Mutations at the interface of a minibinder and a Triparma glutathione transferase

The starting design is a 74-residue minibinder that lays two helices across a largely helical, hydrophobic face of a glutathione transferase from Triparma. The target sequence may represent a single domain of that protein.

Target: MNPRKEFEKLKATDVFYNRLCSAEANSFENVAFFVAGVLSATFMKVDPQLITEYCGFWIAMRLLHTVTFISAWGNVGVAIAAVRTASYVFAAAAASSLVLFAAQASS

Starting design: SPKEPTKPALAPIKAVVVPAAEESIAEIEKAKEEAEDDEEDEEPLDFLEELLKFLLKGFLRLQKRAEEYLDENQ

Structure prediction before any mutation:
């Protein structure tokens, strides 16, 4: 048996497995951060209408991110990727805004 | 000596989001220049550009409302 070839196969499998674990962890972290933002804003008794609008925007941006992932084809692929990146940034910003509501109220 | 005014807490988020969104819009503008000889590709690119501009405007409106709410409550 070729121990070096087995070692190289294990390395490649590790890289792939690490990518899957990283993608799963990043998705979970994004949801957890959003939930923390909602709870923080609710605890600080922020207007429920405002919280709902941020939640709606966050959800819309997550859906847009998914749609642009599926739709990246052909000559418009670069533009779709730009929209996907922007939707991710918008979602993260909405979640961060909810978290900062609590911080602003305490200062 | 600190020169920091008591500005809305959400201003740092705008400072990150606006340049990032404008960079994405600029990427679509660049793609439109590369596709100017193909009318079918130009229509989807115009739509995506207008969509991003609309979303940025909507986000900034939300941020303004949130800042006004926080200002009124404390």
């Amino acid at each position: 048996m070729n121990p070096r070839k087995e070692f190289e196969k294990l390395k490649a499998t590790d890289v792939f497995y690490n990518r899957l674990c990283s993608a799963e962890a990043n998705s979970f972290e994004n949801v957890a951060f959003f939930v923390a933002g909602v709870l923080s804003a609710t605890f600080m008794k922020v207007d429920p209408q405002l919280i709902t609008e941020y939640c709606g925007f966050w959800i819309a941006m997550r859906l847009l991110h998914t749609v642009t992932f599926i739709s990246a084809w052909g000559n418009v692929g670069v533009a779709i990727a730009a929209v996907r990146t922007a939707s991710y940034v918008f979602a993260a910003a909405a979640a961060s805004s909810l978290v900062l509501f609590a911080a602003q109220a305490s200062s | 000596s600190p020169k920091e005014p008591t500005k809305p807490a959400l201003a740092p988020i705008k400072a990150v989001v606006v340049p990032a969104a404008e960079e994405s819009i600029a990427e679509i503008e660049k793609a439109k220049e590369e596709a100017e000889d193909d009318e079918e590709d130009e229509e989807p690119l115009d739509f995506l550009e207008e969509l991003l501009k609309f979303l940025l405007k909507g986000f900034l409106r939300l941020q303004k409302r949130a800042e006004e709410y926080l200002d009124e409550n404390q």

All structures and binding effects described here are model predictions, and experiments could show otherwise.

Along the binder's first helix, L10, I13, V17, A20, A21, S24 and I28 follow the target from F101 back to A79. The second helix runs the other way, starting with binder P44 and L45 on target V76. Its middle brings binder L55, L56 and F59 around target F90, and its far end lies over target L50, Y54 and F101. Polar contacts include a salt bridge from binder R65 to target E53. Each mutant is made from the current lead, initially this design, and every mutated residue belongs to the binder.

S24->V replaces a first-helix serine that rests on target A82 and hydrogen-bonds to its backbone. The mutant is far less likely to bind, by the model. Valine still touches A82 but makes no hydrogen bond, and binder A20 loses target V89. A side chain branched close to the backbone may fit poorly where the helices meet, so the missing bond need not be the cause.

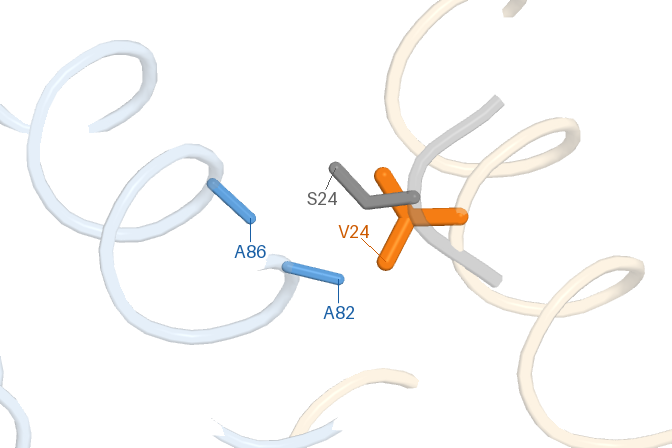
S24->V is shown near target A82 and A86, with the old side chain gray, the new one orange and target residues blue. Dashes in these pictures mark polar contacts in a single prediction; the description keeps to bonds found in a majority of the models.

E23->V/A35->D/P44->F/L55->N changes two first-helix residues with no steady target contact, along with P44, on target V76, and L55, on target M61 and F90. In silico it performs about as well as the current lead, which is retained. Binder F44 adds target I80, N55 keeps the leucine's partners, and D35 grazes target V76. A few contacts disappear elsewhere, perhaps offsetting any gain.

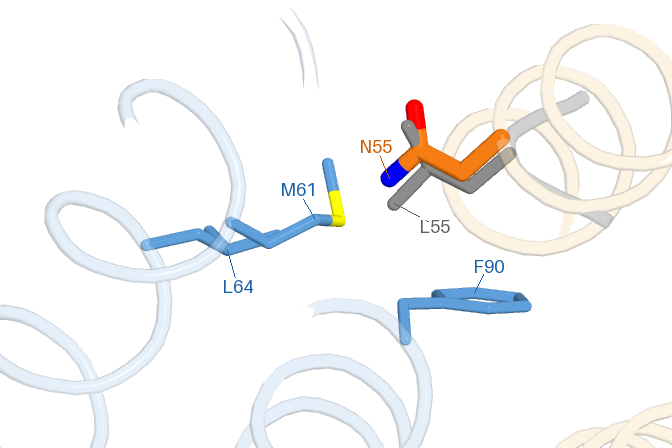
L55->N is shown with target M61, L64 and F90.

L55->F puts an aromatic ring midway along the second helix, where leucine meets target M61 and F90. The predicted likelihood of binding is essentially unchanged, and the mutation is not kept. The ring holds both partners and also reaches target F57 and L64, so touching more of this surface does not by itself improve the design.

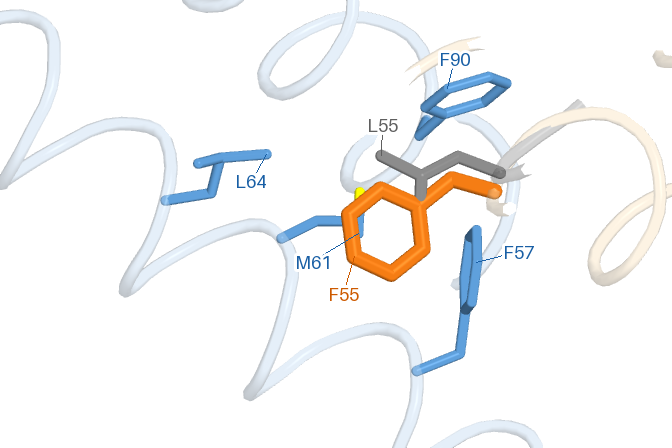
L55->F is shown among target F57, M61, L64 and F90.

I28->T/L56->T/F59->W/L62->V alters both helices. I28 lies against target A79, L56 against F90, F59 against F57, F90 and A93, and L62 against E53 and Y54. This mutant underperforms heavily in silico, and the model cannot place it reliably on the target. Two polar threonines, a larger ring and a shorter branched side chain probably disrupt the hydrophobic face, although their effects cannot be separated.

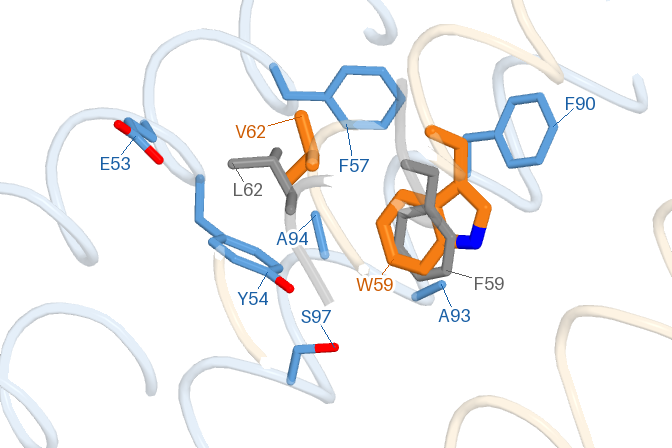
F59->W and L62->V are shown with target E53, Y54, F57, F90, A93, A94 and S97.

L45->A shortens a leucine that touches target V76 near the start of the second helix. By the model, binding is about as likely as before, and the current lead stands. Alanine only brushes target A79, and binder D41 lets go of target N75, while binder I28 and A31 pick up target A82 and V78, respectively. This end of the interface seems able to rearrange at little cost.

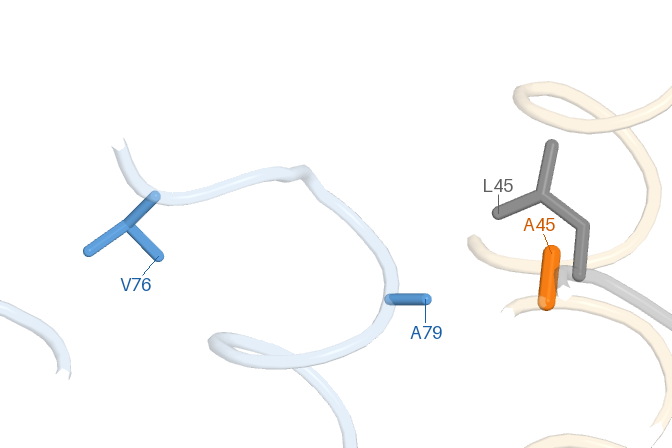
L45->A is shown beside target V76 and A79.

In L10->A/L52->K/A66->L/L70->F, the original L10 contacts target S97, L100 and F101, and L52 contacts target V83 and A86. A66 faces target L50, Y54 and F101, while L70 meets target F101 and Q104. The model rates the mutant much less likely to bind and finds no dependable arrangement for the complex. A charge on a nonpolar patch, crowding at position 66 and lost packing at position 10 are all plausible contributors.

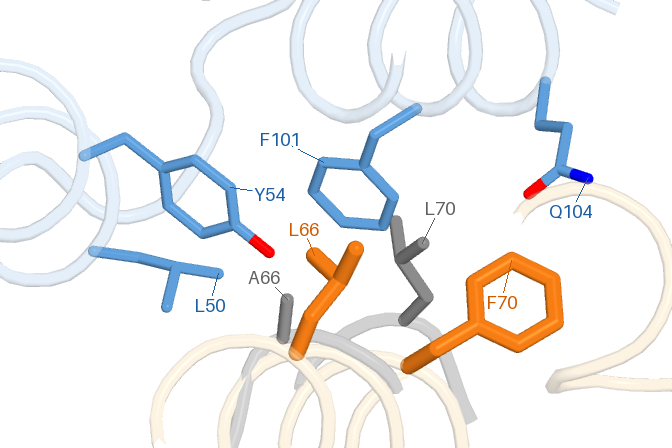
A66->L and L70->F are shown with target L50, Y54, F101 and Q104.

E23->V/P44->F/L55->N/Q63->L revisits the noncontacting E23, P44 on target V76, and L55 on target M61 and F90. It also replaces a glutamine that hydrogen-bonds to target Y54 and S97. The result is level with the current lead in silico and is not carried forward. Binder F44 again reaches target I80, and L63 has only a backbone hydrogen bond to target Y54. The glutamine's side-chain bonds appear dispensable, at least in this combination.

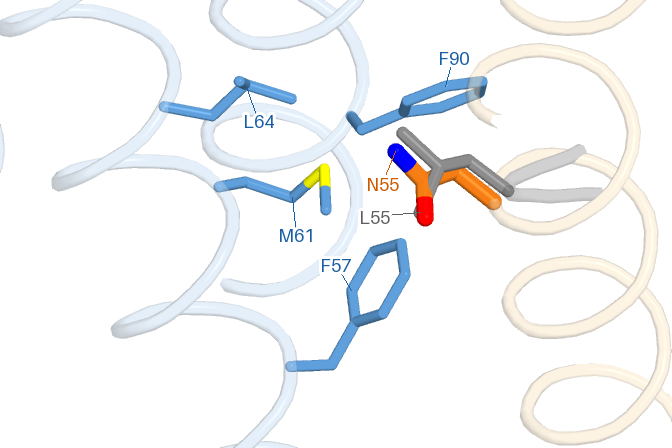
L55->N is shown with target F57, M61, L64 and F90.

A20->G/L48->M/L56->Y/L62->A changes residues that sit, respectively, on target V89, on A79 and V83, on F90, and on E53 and Y54. Binding becomes far less likely, by the model. No trustworthy placement emerges, so contacts cannot explain the loss. Glycine may loosen the first helix, and alanine at binder position 62 may leave target Y54 poorly covered.

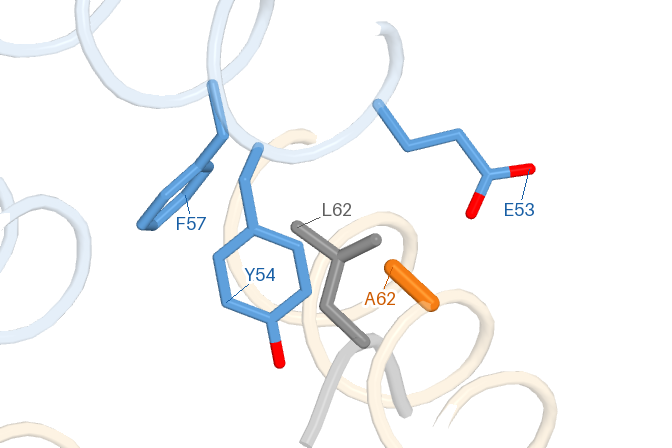
L62->A is shown near target E53, Y54 and F57.

A66->G removes a methyl group that presses against target L50, Y54 and F101 late in the second helix. The mutant outperforms the starting design by a wide margin in silico and becomes the current lead. Glycine only skims those residues. Farther away, binder V17 gains target V89 and binder I28 gains target A82, while binder A20 and D41 lose target V89 and N75. Glycine usually destabilizes a helix, but here the lack of a side chain may let the binder settle more comfortably against bulky target residues.

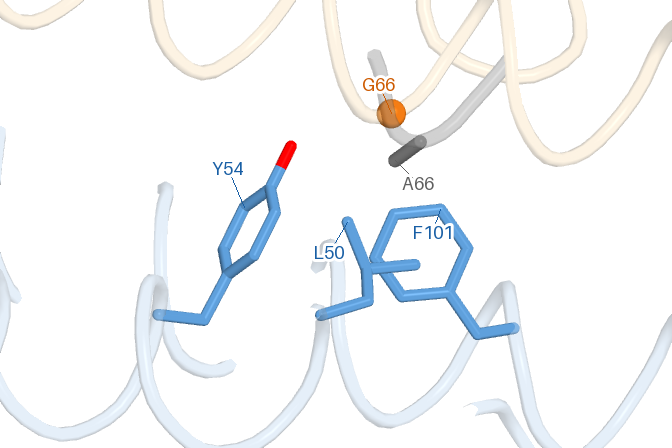
A66->G is shown facing target L50, Y54 and F101.

L62->W enlarges a leucine that, in the new lead, lies across target E53, Y54 and F57 and makes a backbone hydrogen bond to Y54. It underperforms sharply in silico. Tryptophan keeps that bond and both aromatic partners but loses target E53, and binder I28 comes off target A82. The large indole probably suits this site less well than leucine, despite some contacts gained elsewhere.

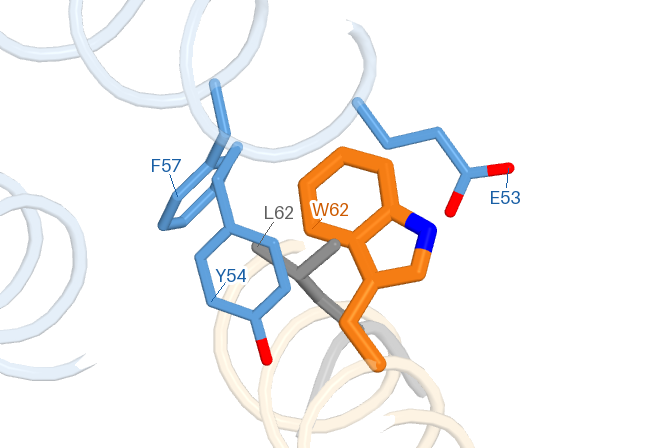
L62->W is shown with target E53, Y54 and F57.

P2->K/P44->L/G58->P/Q63->M involves a loop proline with no steady contact, the proline on target V76, a glycine just reaching target F57, and the glutamine bonded to target Y54 and S97. The model finds the mutant about equally likely to bind, so the current lead is unchanged. Binder L44 and P58 keep their predecessors' contacts, and M63 rests against target Y54. Nonpolar packing may substitute for the glutamine's hydrogen bonds.

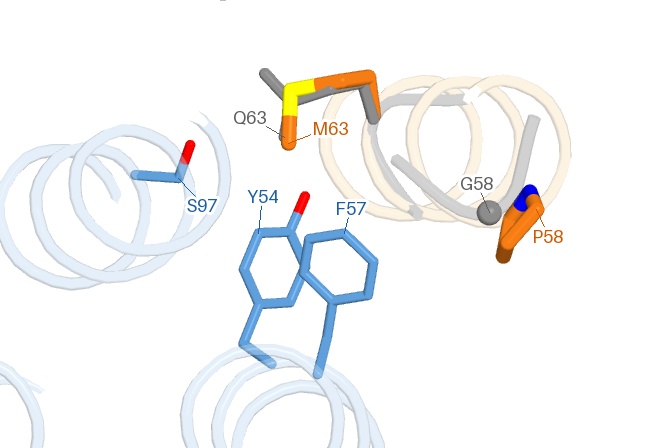
Q63->M and G58->P are shown with target Y54, F57 and S97, with the old binder laid onto the new pose.

D41->Y/F59->V/Q63->E/G66->L replaces a loop aspartate now on target V76 and the phenylalanine among target F57, F90 and A93. It also changes Q63, bonded to target Y54 and S97, and G66, close to target L50, Y54 and F101. In silico the mutant greatly underperforms, and its position on the target is uncertain. Leucine may overfill the space at position 66, though the lost ring at 59 or the new charge at 63 could also matter.

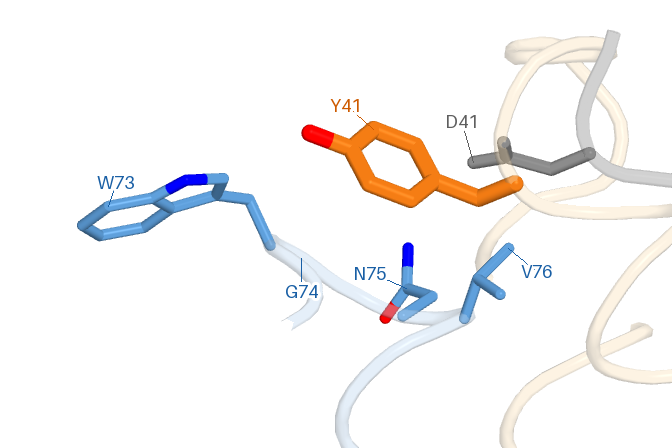
D41->Y is shown near target W73, G74, N75 and V76, with the mutant laid onto the earlier design's pose.

I13->W/L45->Y/L55->E/F59->L spans both helices. I13 touches target A93, S96, S97 and L100, and L45 touches target N75 and V76. L55 lies on target M61 and F90, and F59 on target F57, F90 and A93. This combination is much less likely to bind, by the model. Binder W13 retains only target A93, whereas L59 keeps the phenylalanine's partners. Binder Y45 hydrogen-bonds to the backbone of target N75, and E55 to target S87. These bonds may fail to repay poorer packing at position 13 and a carboxylate in hydrophobic surroundings.

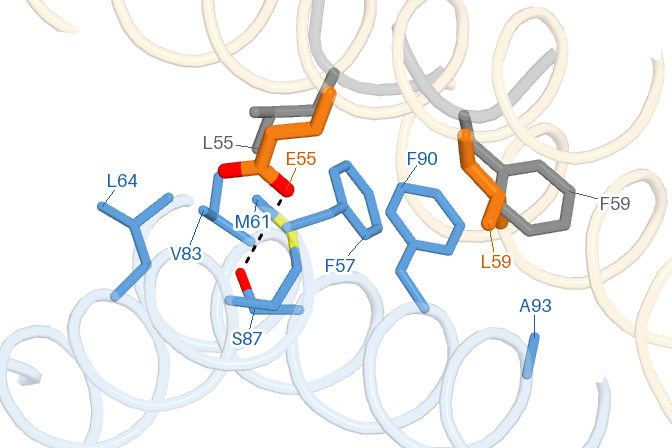
L55->E and F59->L are shown with target F57, M61, L64, V83, S87, F90 and A93.

L55->F, now made alongside G66, again replaces the leucine on target M61 and F90. It underperforms the current lead in silico. The ring adds target L64 but not F57 this time, and binder I28 loses target A82. A mutation that was neutral in the starting design may be harder to accommodate in the fit that G66 allows.

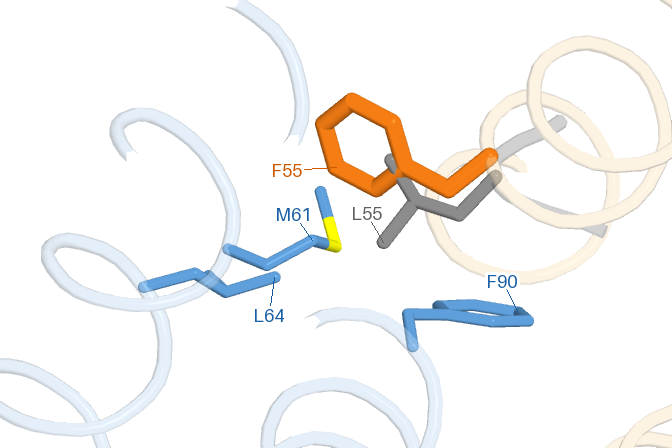
L55->F is shown with target M61, L64 and F90.

Q63->W exchanges the glutamine bonded to target Y54 and S97 for the largest aromatic side chain. By the model, the mutant is far less likely to bind. Tryptophan makes only glancing contact with target Y54. Binder I13 also loses target S97, and binder Y69 loses its hydrogen bond to the backbone of target D47. Because leucine and methionine were tolerated here in combinations, rigid bulk is a likelier cause than the loss of the glutamine's bonds.

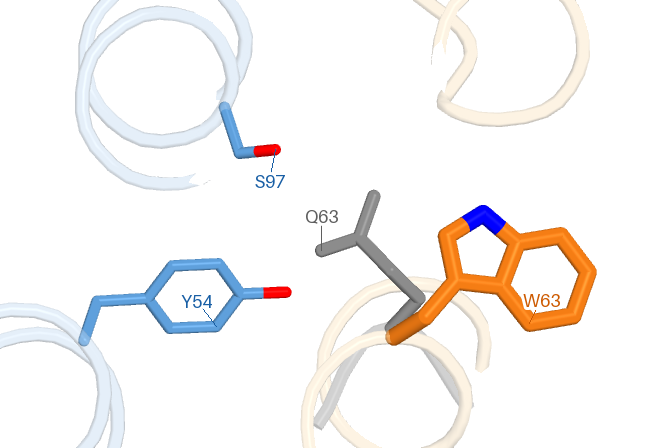
Q63->W is shown beside target Y54 and S97.

P5->A/S24->A/P44->F/G66->A changes a noncontacting loop proline, the serine bonded to target A82, the proline on target V76, and the glycine skimming target L50, Y54 and F101. The mutant underperforms in silico. Binder A24 touches target A82 without a hydrogen bond, F44 adds target I80, and A66 presses on target Y54 and F101 again. The contacts that binder V17 and I28 gained with G66 disappear, which points to the restored methyl group without isolating it.

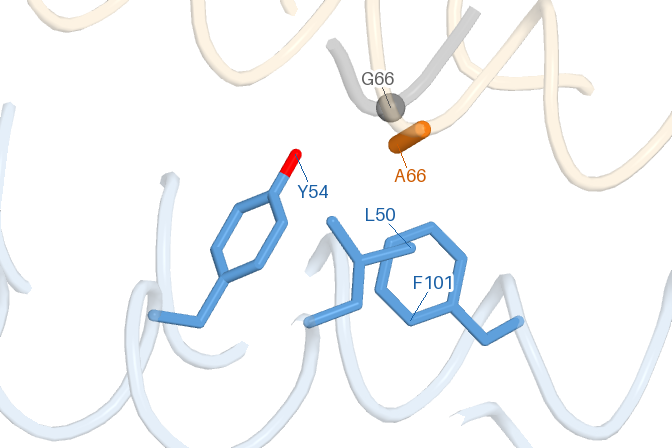
G66->A is shown with target L50, Y54 and F101.

In S24->I/E34->S/L52->M/L55->Y, the original S24 bonds to target A82, E34 lightly touches target N75, L52 sits on target A86, and L55 sits on target M61 and F90. The model makes binding much less likely. Binder I24 and M52 add target A86 and V83, respectively, but Y55 trades target F90 for L64, and binder I28 loses target A79 and A82. Isoleucine branches as valine does and may displace the first helix, while the ring at position 55 may add to the cost.

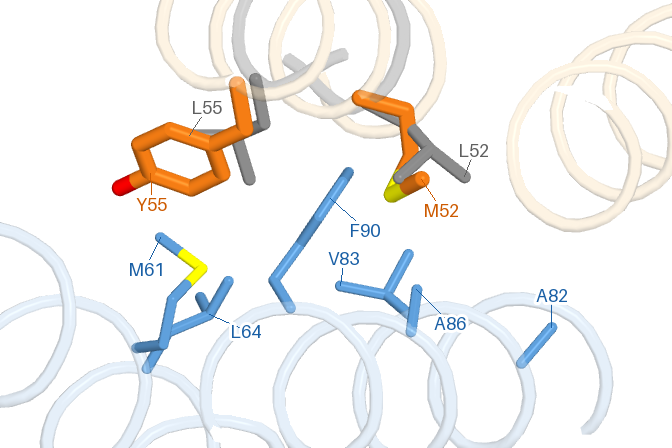
L55->Y and L52->M are shown with target M61, L64, A82, V83, A86 and F90.

E34->D/Q63->L/G66->A/E68->K alters the glutamate grazing target N75, the glutamine bonded to target Y54 and S97, the glycine near target L50, Y54 and F101, and a glutamate without a steady partner. It underperforms by a large margin in silico. Binder A66 bears on all the glycine's neighbors, L63 scarcely reaches target Y54 and S97, and V17 loses target V89. Refilling position 66 is again a plausible cause, though the other mutations may contribute.

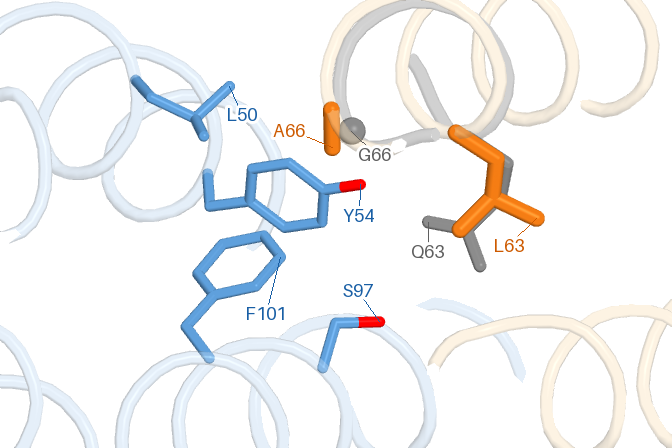
G66->A and Q63->L are shown with target L50, Y54, S97 and F101.

S24->N/E42->L/G58->R/Q63->M replaces the serine bonded to target A82, a second-helix glutamate with no steady contact, the glycine grazing target F57, and the glutamine bonded to target Y54 and S97. This mutant is more likely to bind, by the model, and becomes the current lead. Binder N24 rests on target A82 without the serine's hydrogen bond, and M63 lies against target Y54. Binder L42 still has no steady partner, and R58 only brushes target F57. Elsewhere, binder A31 gains target V78 and binder E40 hydrogen-bonds to target N75. Arginine may stabilize the helix relative to glycine, but no single mutation can be credited.

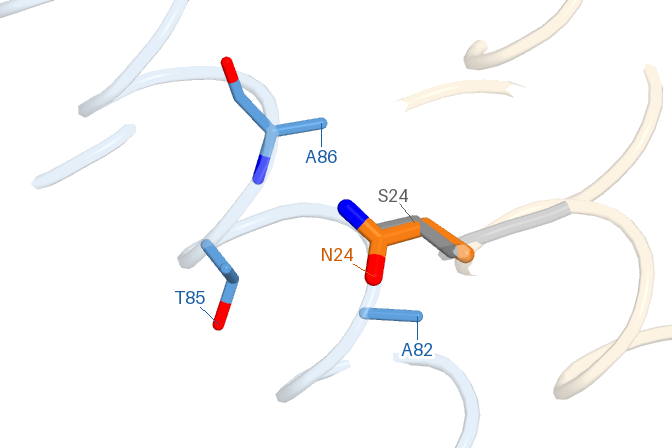
S24->N is shown near target A82, T85 and A86.

The best design overall therefore carries S24->N/E42->L/G58->R/Q63->M/A66->G. It far outperforms the starting design in silico, and its interface is predicted with confidence.

Final design: SPKEPTKPALAPIKAVVVPAAEENIAEIEKAKEEAEDDEEDLEPLDFLEELLKFLLKRFLRLMKRGEEYLDENQ

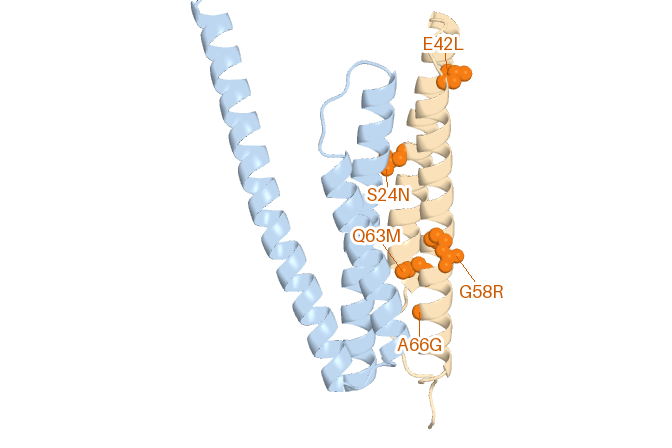
The final complex is shown with the target pale blue, the binder pale orange and the side chains that differ from the start as orange spheres.

The predictions favor a binder that presents a continuous hydrophobic face of moderately sized side chains. Binder V17, A21, L55, L56 and F59 surround target F90. Binder I28, L48 and L52 cover the target stretch from A79 to A86, while binder L10, I13 and L70 cover the stretch from A93 to Q104. Binder L62 and M63 meet target Y54, binder Y69 lies on target V46, D47 and L50, and binder R65 pairs with target E53. Many of these positions were never varied alone, so their roles are inferred from the modelled structure.

The clearest predicted preference is for glycine at binder position 66, opposite target L50, Y54 and F101. Binder position 24 does well with serine or asparagine, positions 55 and 62 with leucine, and position 63 with a flexible glutamine or methionine, while positions 44 and 45 appear permissive. The predictions disfavor tryptophan at 62 or 63, valine and probably isoleucine at 24, and an aromatic ring at 55 once G66 is present. Less certainly, they also disfavor charges at 52 or 55, within the hydrophobic face.